# Mutating a nanobody against an RNA polymerase alpha C-terminal domain

Our target is a bacterial RNA polymerase alpha subunit C-terminal domain-containing protein: MSNQTTWPKGVSQPAQRALATAGIENLAQLTAISEAELLKLHGMGPKAIRHLREALAEQGLTFAPGITNLPEVD

Our starting binder is this nanobody, numbered sequentially along its chain: QVQLVESGGGLVQAGGSLRLSCAASGRTLSNSNSGWFRQAPGKEREFVAVVRGITGITDYAHSVKGRFTISRDNAKNTVYLQMNSLKPEDTAVYYCAVVDFISETSLKFYWGQGTQVTVSS

In silico complex, binder last:
Amino acid sequence: MSNQTTWPKGVSQPAQRALATAGIENLAQLTAISEAELLKLHGMGPKAIRHLREALAEQGLTFAPGITNLPEVD
Amino acid sequence: QVQLVESGGGLVQAGGSLRLSCAASGRTLSNSNSGWFRQAPGKEREFVAVVRGITGITDYAHSVKGRFTISRDNAKNTVYLQMNSLKPEDTAVYYCAVVDFISETSLKFYWGQGTQVTVSS
Repeated sequence: MSNQTTWPKGVSQPAQRALATAGIENLAQLTAISEAELLKLHGMGPKAIRHLREALAEQGLTFAPGITNLPEVD
Repeated sequence: QVQLVESGGGLVQAGGSLRLSCAASGRTLSNSNSGWFRQAPGKEREFVAVVRGITGITDYAHSVKGRFTISRDNAKNTVYLQMNSLKPEDTAVYYCAVVDFISETSLKFYWGQGTQVTVSS
């Protein structure tokens, strides 16, 4: 089994097309993209985002963090 | 069309350091998310680090936090990965990745060609 794309059941065909058009073939790539950034894609809705978030969590992964007010330096 | 060229890989002993570079052309990195993924033999490509857009907010995989530092030089259109305290489990091909925000409703994910990092004990 290579890096074959098997998207969660709740990720609709329009959402899958949006991901394919963006060159996103697997869940790991979503760790470089925030939920807010992905949600802007044509065809991407909150339901698809929720299912993707759940699938990431099952693999111990998360979307990139959103914009925060906290400073990055220690 | 974005082109990404990685450099700086090589063979290093455990505990050593390497600095990877990824020079981008075609588009500027200042508004893009840019970062690094890695792939060990027989494993899936995994996230390592990202520096995001104009804000410059960074994030790291748990396994590299405290040892690796991502930075970006917008004038040189280059993203760097400083890898310190290297371990044999860091051995992988490291890929530069860029998420380009083409419009309000579209983005494109680009990969570099990869650079090999080998950490011997």

Every structure and every effect on binding here is a computer prediction, not a measurement.

Variant 1. We begin in the binder's CDR3 with T105D. Thr105 makes a backbone-to-backbone hydrogen bond with the target's His42. The model expects binding to fall sharply, and it cannot place the variant reliably. Aspartate has the same backbone groups, so the trouble may be its negative charge.

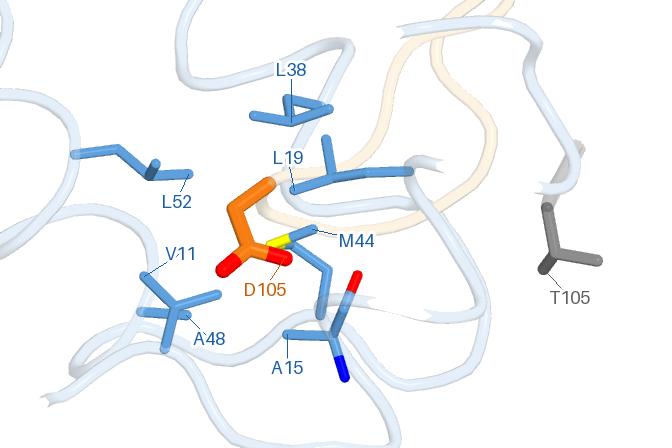
T105D overlaid on the parent's pose near target Leu38, Met44 and Ala48, with the old side chain gray, the new one orange and target residues blue. These views use one predicted model apiece and draw its polar contacts as dashes; some don't hold up in repeat predictions, and the text doesn't count them.

Variant 2. Next is F109W, also in CDR3. Phe109 rests against the target's Ile24 and Gln29, and its backbone hydrogen-bonds to that of Ala22. With tryptophan in place, the binder appears in the prediction to underperform the parent sequence badly. No dependable complex emerges, perhaps because the double ring is too large for this spot.

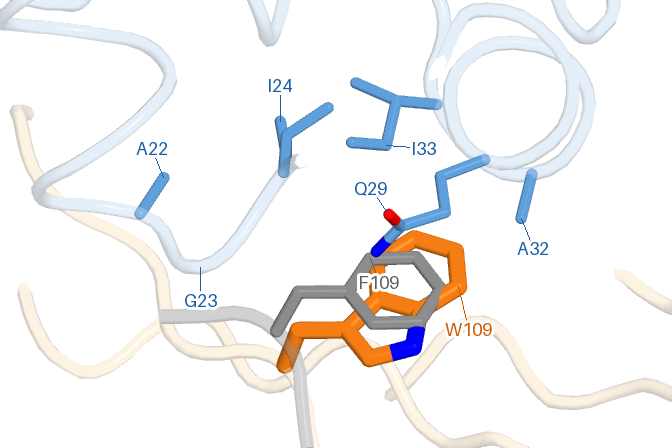
F109W with target Ala22, Ile24 and Gln29.

Variant 3. T55I takes us to CDR2, where Thr55 has no consistent contact with the target. For this variant, predicted binding probably deteriorates a great deal. Its position on the target becomes uncertain. There is no lost contact to blame, though a larger hydrophobic side chain might disturb the loop.

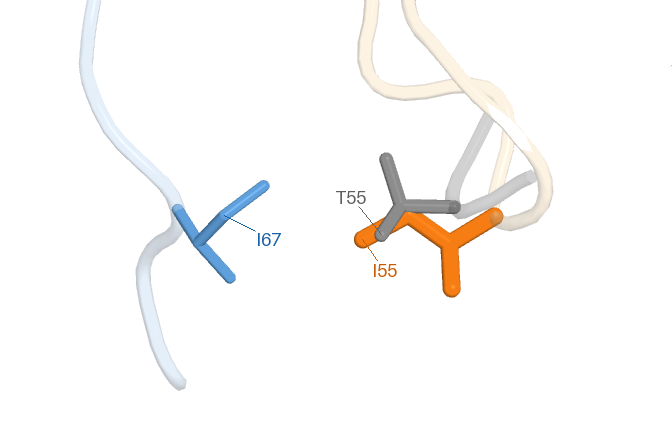
T55I overlaid on the parent's pose near target Ile67.

Variant 4. F109N puts a small amide in place of the ring that lies against target Ile24 and Gln29. From the model, one would expect this variant to bind far more weakly than the parent sequence. No clear binding mode is found. Asparagine presumably offers too little nonpolar surface to cover Ile24.

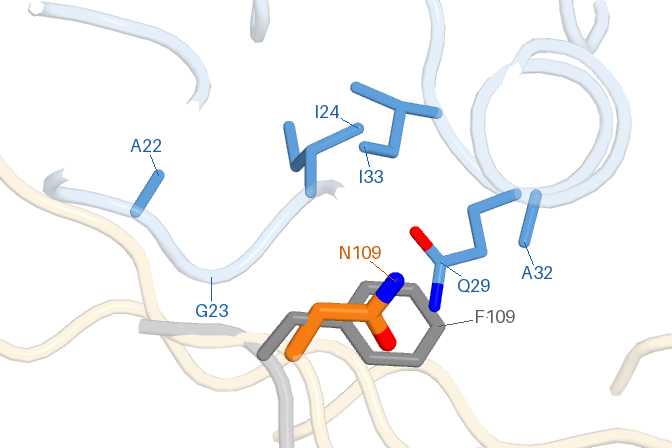
F109N with target Ala22, Ile24 and Gln29.

Variant 5. T55G removes the side chain of Thr55, the CDR2 residue with no regular partner on the target. Set against the parent sequence, the variant's computed binding is superior, and it becomes the new parent. Gly55 makes no lasting contact either, so the effect seems indirect. Glycine may permit a loop shape that is awkward for threonine and isoleucine, which both branch close to the backbone.

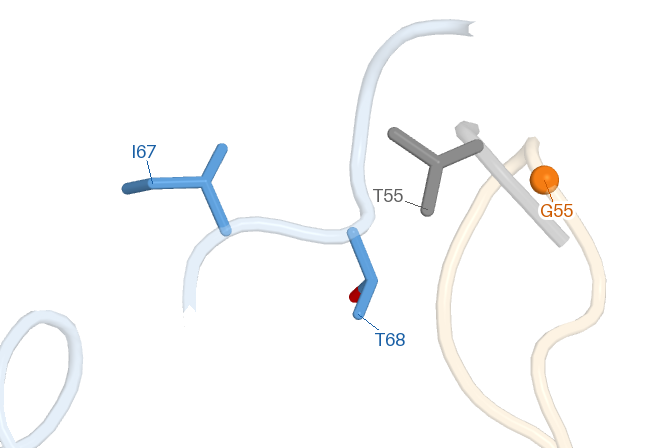
T55G near target Ile67 and Thr68.

Variant 6. V99I adds one carbon to Val99, a CDR3 residue that sits against the target's Ile33. The mutation weakens predicted binding. Ile99 still meets Ile33, so the contacts alone don't explain the drop, but valine may already fill the available space.

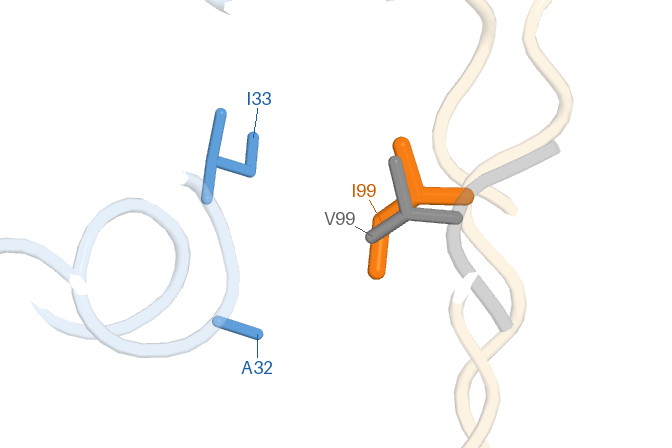
V99I with target Ala32 and Ile33.

Variant 7. V99L tries another hydrophobic side chain for the valine facing target Ile33. The model expects binding to fall steeply. Leu99 keeps that contact, but over in CDR2 the binder's Arg52 loses touch with target Ala64. Leucine branches farther out than valine, and it may nudge the two surfaces out of register.

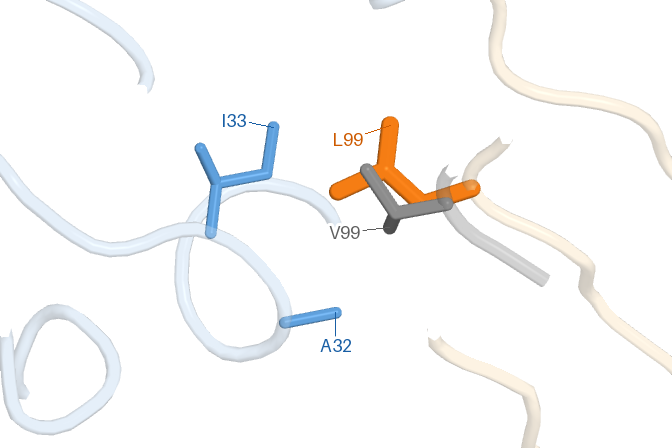
V99L with target Ala32 and Ile33.

Variant 8. Now consider R52F. In the parent sequence, the binder's Arg52 forms a salt bridge with target Glu37, leans on Ala64 and hydrogen-bonds to the backbone of Pro65. With phenylalanine here, the modelled binder appears to fall far short of the parent. The model settles on no particular arrangement. A rigid ring can make neither polar interaction, and it may also be hard to accommodate.

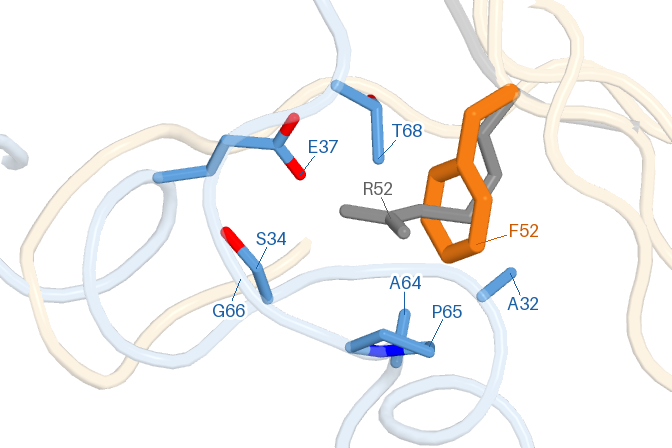
R52F overlaid on the parent's pose beside target Glu37, Ala64 and Pro65.

Variant 9. R52I exchanges the same arginine, with its links to target Glu37, Ala64 and Pro65, for a branched hydrocarbon. Computed binding probably deteriorates severely. We again have no trustworthy structure to inspect. A purely hydrophobic group this large may sit poorly near a carboxylate and an exposed backbone.

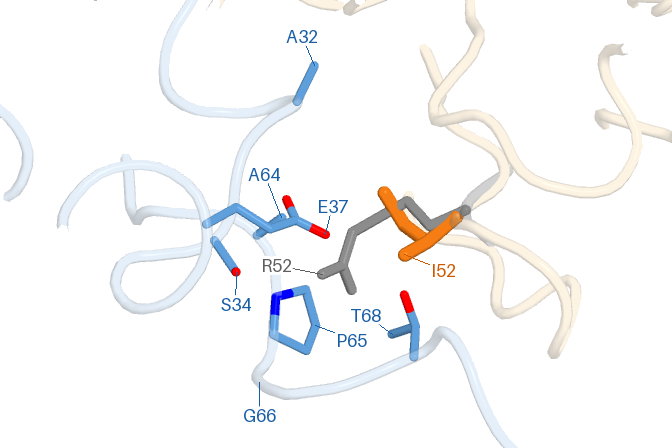
R52I overlaid on the parent's pose beside target Glu37, Ala64 and Pro65.

Variant 10. R52T replaces that arginine, the partner of target Glu37, Ala64 and Pro65, with a short side chain bearing a hydroxyl. One would expect this variant to bind more tightly than the parent sequence, and we carry it forward. Thr52 nestles against Pro65. The binder's Ile57 now reaches Pro65 too, and its Val99 picks up target Ala32. So the salt bridge is dispensable in the model. A small, partly polar residue seems to let the surfaces close up in a way that phenylalanine and isoleucine do not.

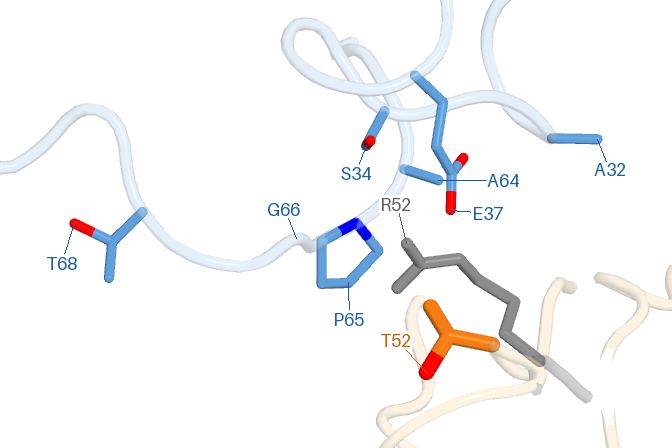
R52T with target Glu37, Ala64 and Pro65.

Variant 11. Three mutations arrive together: L29I in CDR1, and I102P and K108R in CDR3. Leu29 and Ile102 have no persistent target contacts, while Lys108 only grazes the target's Thr21, Ala22 and Gly23. Compared with the parent sequence, the variant comes out superior in predicted binding, so all three are kept. Ile29 and Pro102 still lack regular partners, and Arg108 just brushes Thr21 and Ala22. These contacts don't account for the gain. Proline might stiffen CDR3 in a useful shape, but we cannot credit any one mutation.

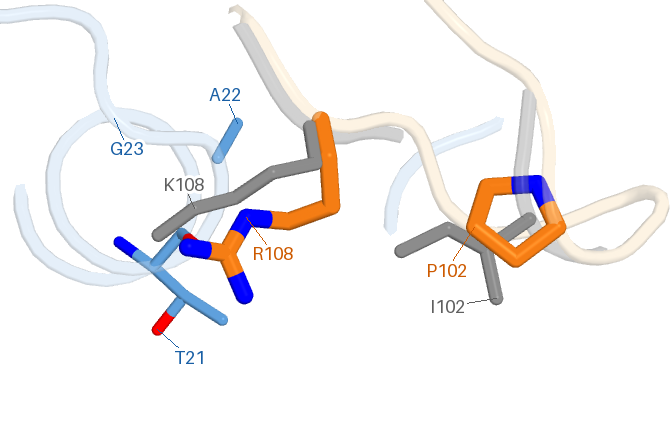
K108R and I102P, with target Thr21, Ala22 and Gly23.

Variant 12. E104F changes a CDR3 glutamate that makes only glancing contact with the target's Lys40. It leaves predicted binding about unchanged, and we keep the parent sequence. Phe104 does lie against Lys40, as a ring can along a lysine's hydrocarbon stem. That contact may simply make up for a weak charge attraction that is lost.

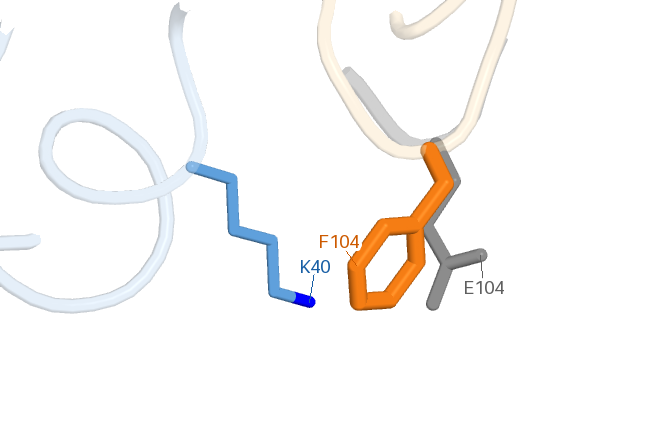
E104F with target Lys40.

Variant 13. I57V trims one carbon from Ile57, which rests on target Pro65 from CDR2. The model expects binding to hold, and the parent sequence stays. Val57 still reaches the proline, suggesting that the extra carbon contributes little.

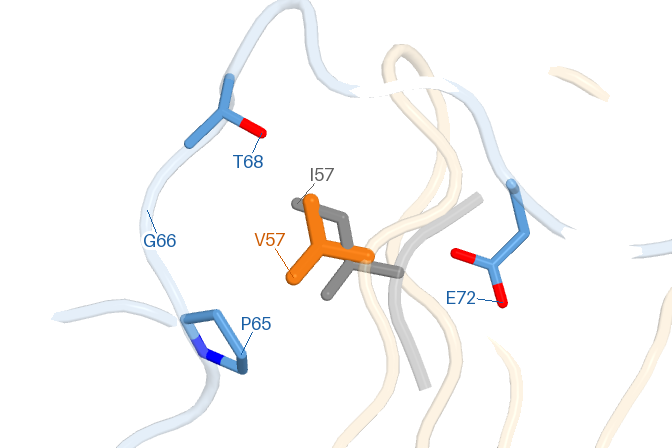
I57V with target Pro65 and Gly66.

Variant 14. F109H puts a smaller, polar ring where Phe109 meets target Ile24 and Gln29 and bonds to the Ala22 backbone. With histidine in place, the binder appears to underperform the parent sequence in the model. His109 keeps the backbone bond, stays against Gln29 and even adds a hydrogen bond to it. But the Ile24 contact goes, and the binder's framework Phe37 loses target Ala32. The new hydrogen bond apparently cannot repay the lost hydrophobic packing.

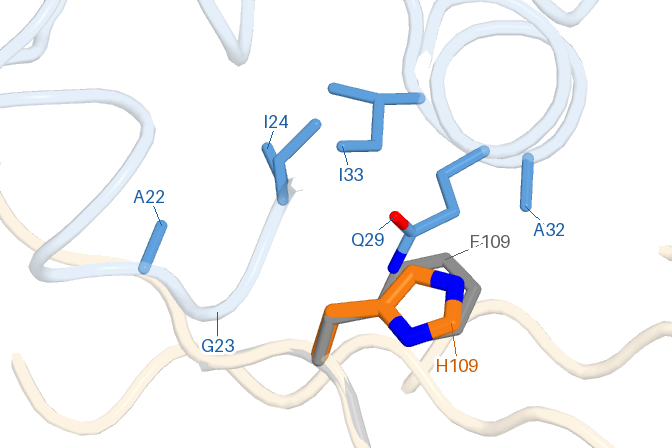
F109H with target Ala22, Ile24, Gln29 and Ala32.

Variant 15. T105S removes a methyl group from Thr105, which in the current parent sequence only skims the target's Lys40, Leu41 and His42. Predicted binding probably persists about unchanged, so the mutation is not adopted. Ser105 touches His42 and hydrogen-bonds to it. If that bond is exposed, it may be worth little more than the bonds to water it replaces.

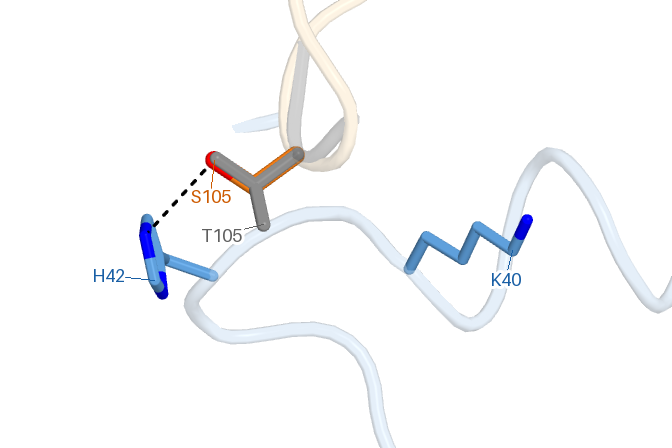
T105S with target Lys40 and His42.

Variant 16. Here we combine V99W, S106A and F109Y, all in CDR3. Val99 sits against target Ala32 and Ile33, Ser106 lightly touches Leu41, and Phe109 engages Ala22, Ile24 and Gln29. One would expect this variant to bind much more weakly than the parent sequence. The model offers no convincing complex. Tryptophan is a natural suspect, since even isoleucine and leucine are disfavored at position 99, but the three effects cannot be separated.

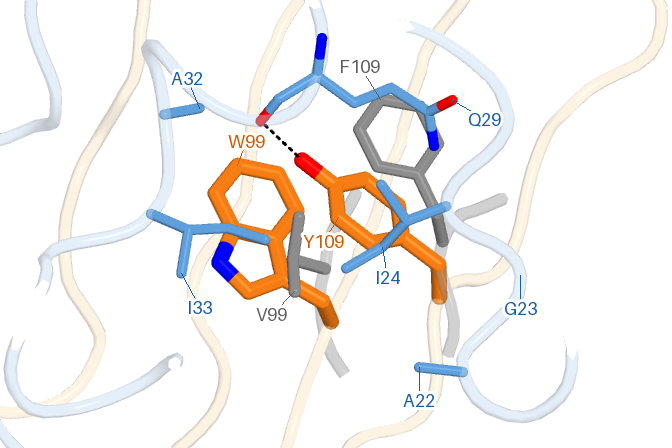
F109Y and V99W, with target Ile24, Gln29, Ala32 and Ile33.

Variant 17. T105N brings an amide to the position where threonine skirts target Lys40, Leu41 and His42. Set against the parent sequence, its computed binding is essentially indistinguishable, and Thr105 stays. Asn105 hydrogen-bonds to the backbone of Lys40, with no evident benefit. Its tolerance fits the idea that charge, more than size, is the problem with aspartate, although that mutation is tested in an earlier parent.

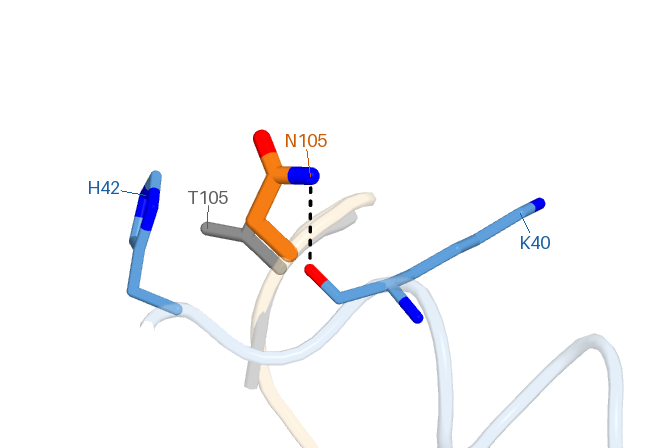
T105N with target Lys40 and His42.

Variant 18. N33S, T52I and F109M change one residue in each CDR. Asn33 hydrogen-bonds to target Glu37 and the backbone of Ala32, Thr52 lies against Pro65, and Phe109 holds its place by Ala22, Ile24 and Gln29. Together, the mutations greatly weaken predicted binding. The docking is too uncertain to read. Isoleucine at 52 already fares poorly in variant 9, serine may be too short for asparagine's bonds, and methionine lacks the flat ring. Any of these could contribute.

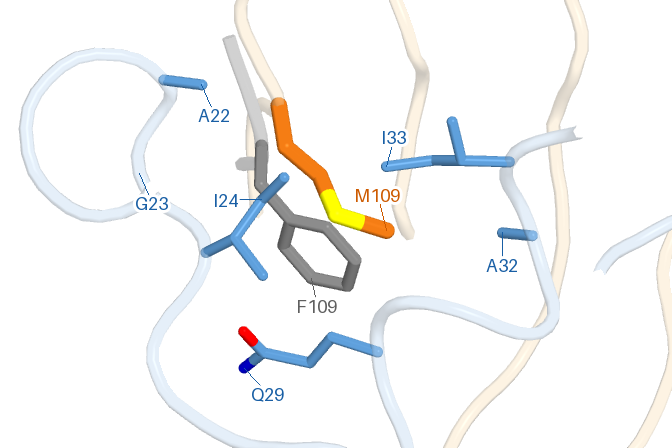
F109M, one of the variant's mutations, with target Ala22, Ile24 and Gln29.

Variant 19. This one carries N33D, I57V and E104R. Asn33 bonds to target Ala32 and Glu37, Ile57 contacts Pro65, and Glu104 just reaches Lys40. The model expects binding to fall a long way. Asp33 loses both hydrogen bonds and puts a negative charge close to Glu37. Val57 stays on Pro65, and Arg104 only brushes Lys40. Since I57V is neutral alone, repulsion at Asp33 is the likeliest cause, though arginine near a lysine may add to it.

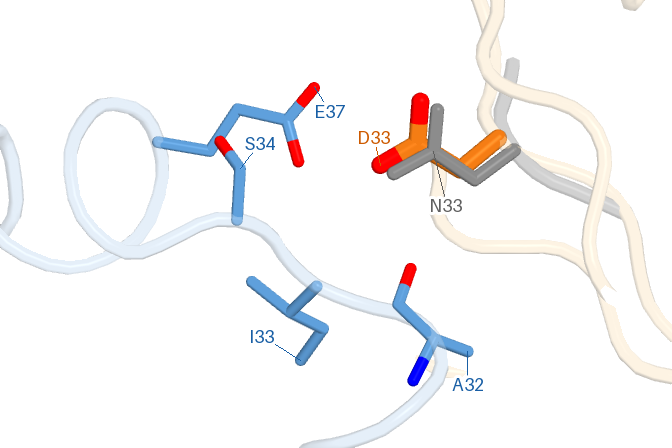
N33D, one of the variant's mutations, with target Ala32, Ile33 and Glu37.

The best design overall is variant 11, which carries L29I, R52T, T55G, I102P and K108R. Its interface is modelled with confidence, and it is predicted to bind far better than the starting nanobody.

Its sequence is: QVQLVESGGGLVQAGGSLRLSCAASGRTISNSNSGWFRQAPGKEREFVAVVTGIGGITDYAHSVKGRFTISRDNAKNTVYLQMNSLKPEDTAVYYCAVVDFPSETSLRFYWGQGTQVTVSS

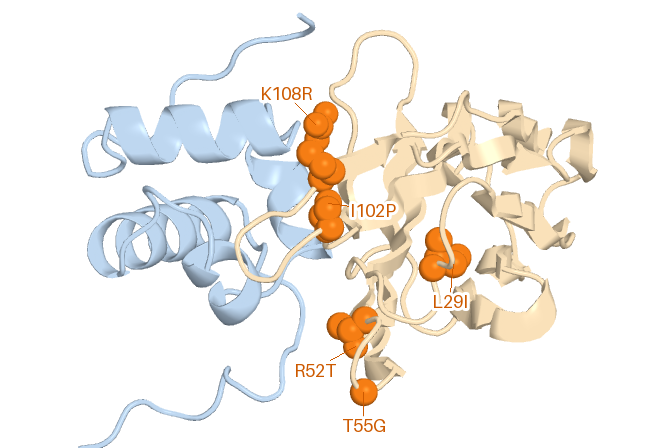
The final complex, with the target pale blue, the binder pale orange and the side chains that differ from the start as orange spheres.

So what does this target want? The predictions favor a close-fitting, largely hydrophobic surface. The binder's Phe109 covers target Ile24 and Gln29 while its backbone bonds to Ala22, and tryptophan, asparagine and histidine all do worse there. Val99 suits target Ala32 and Ile33 better than the larger side chains tried. Around them, the binder's Leu107 meets Ala22, Ile33 and Leu41, Val50 meets Ala32, and Phe101 lies against Glu37. Framework Phe37, Phe47 and Trp111 cover the target helix from Ala28 to Ala32. These surrounding residues are never mutated, so their preferences remain untested.

At binder position 33, the predictions favor keeping the neutral asparagine that bonds to target Ala32 and Glu37. In CDR2, they favor a small, partly polar threonine at 52, which joins Ile57 and Asp59 against target Pro65, and glycine at 55. Valine serves equally well at 57. Ile29, Pro102 and Arg108 are supported only as a set.

The predictions argue against extra bulk at binder positions 99 and 109, large hydrophobic groups at 52, isoleucine at 55, aspartate at 105 and probably a negative charge facing target Glu37. New contacts from 104 and 105 to the target's Lys40 and His42 bring no predicted gain, so the better bet is to preserve the fit of the hydrophobic center.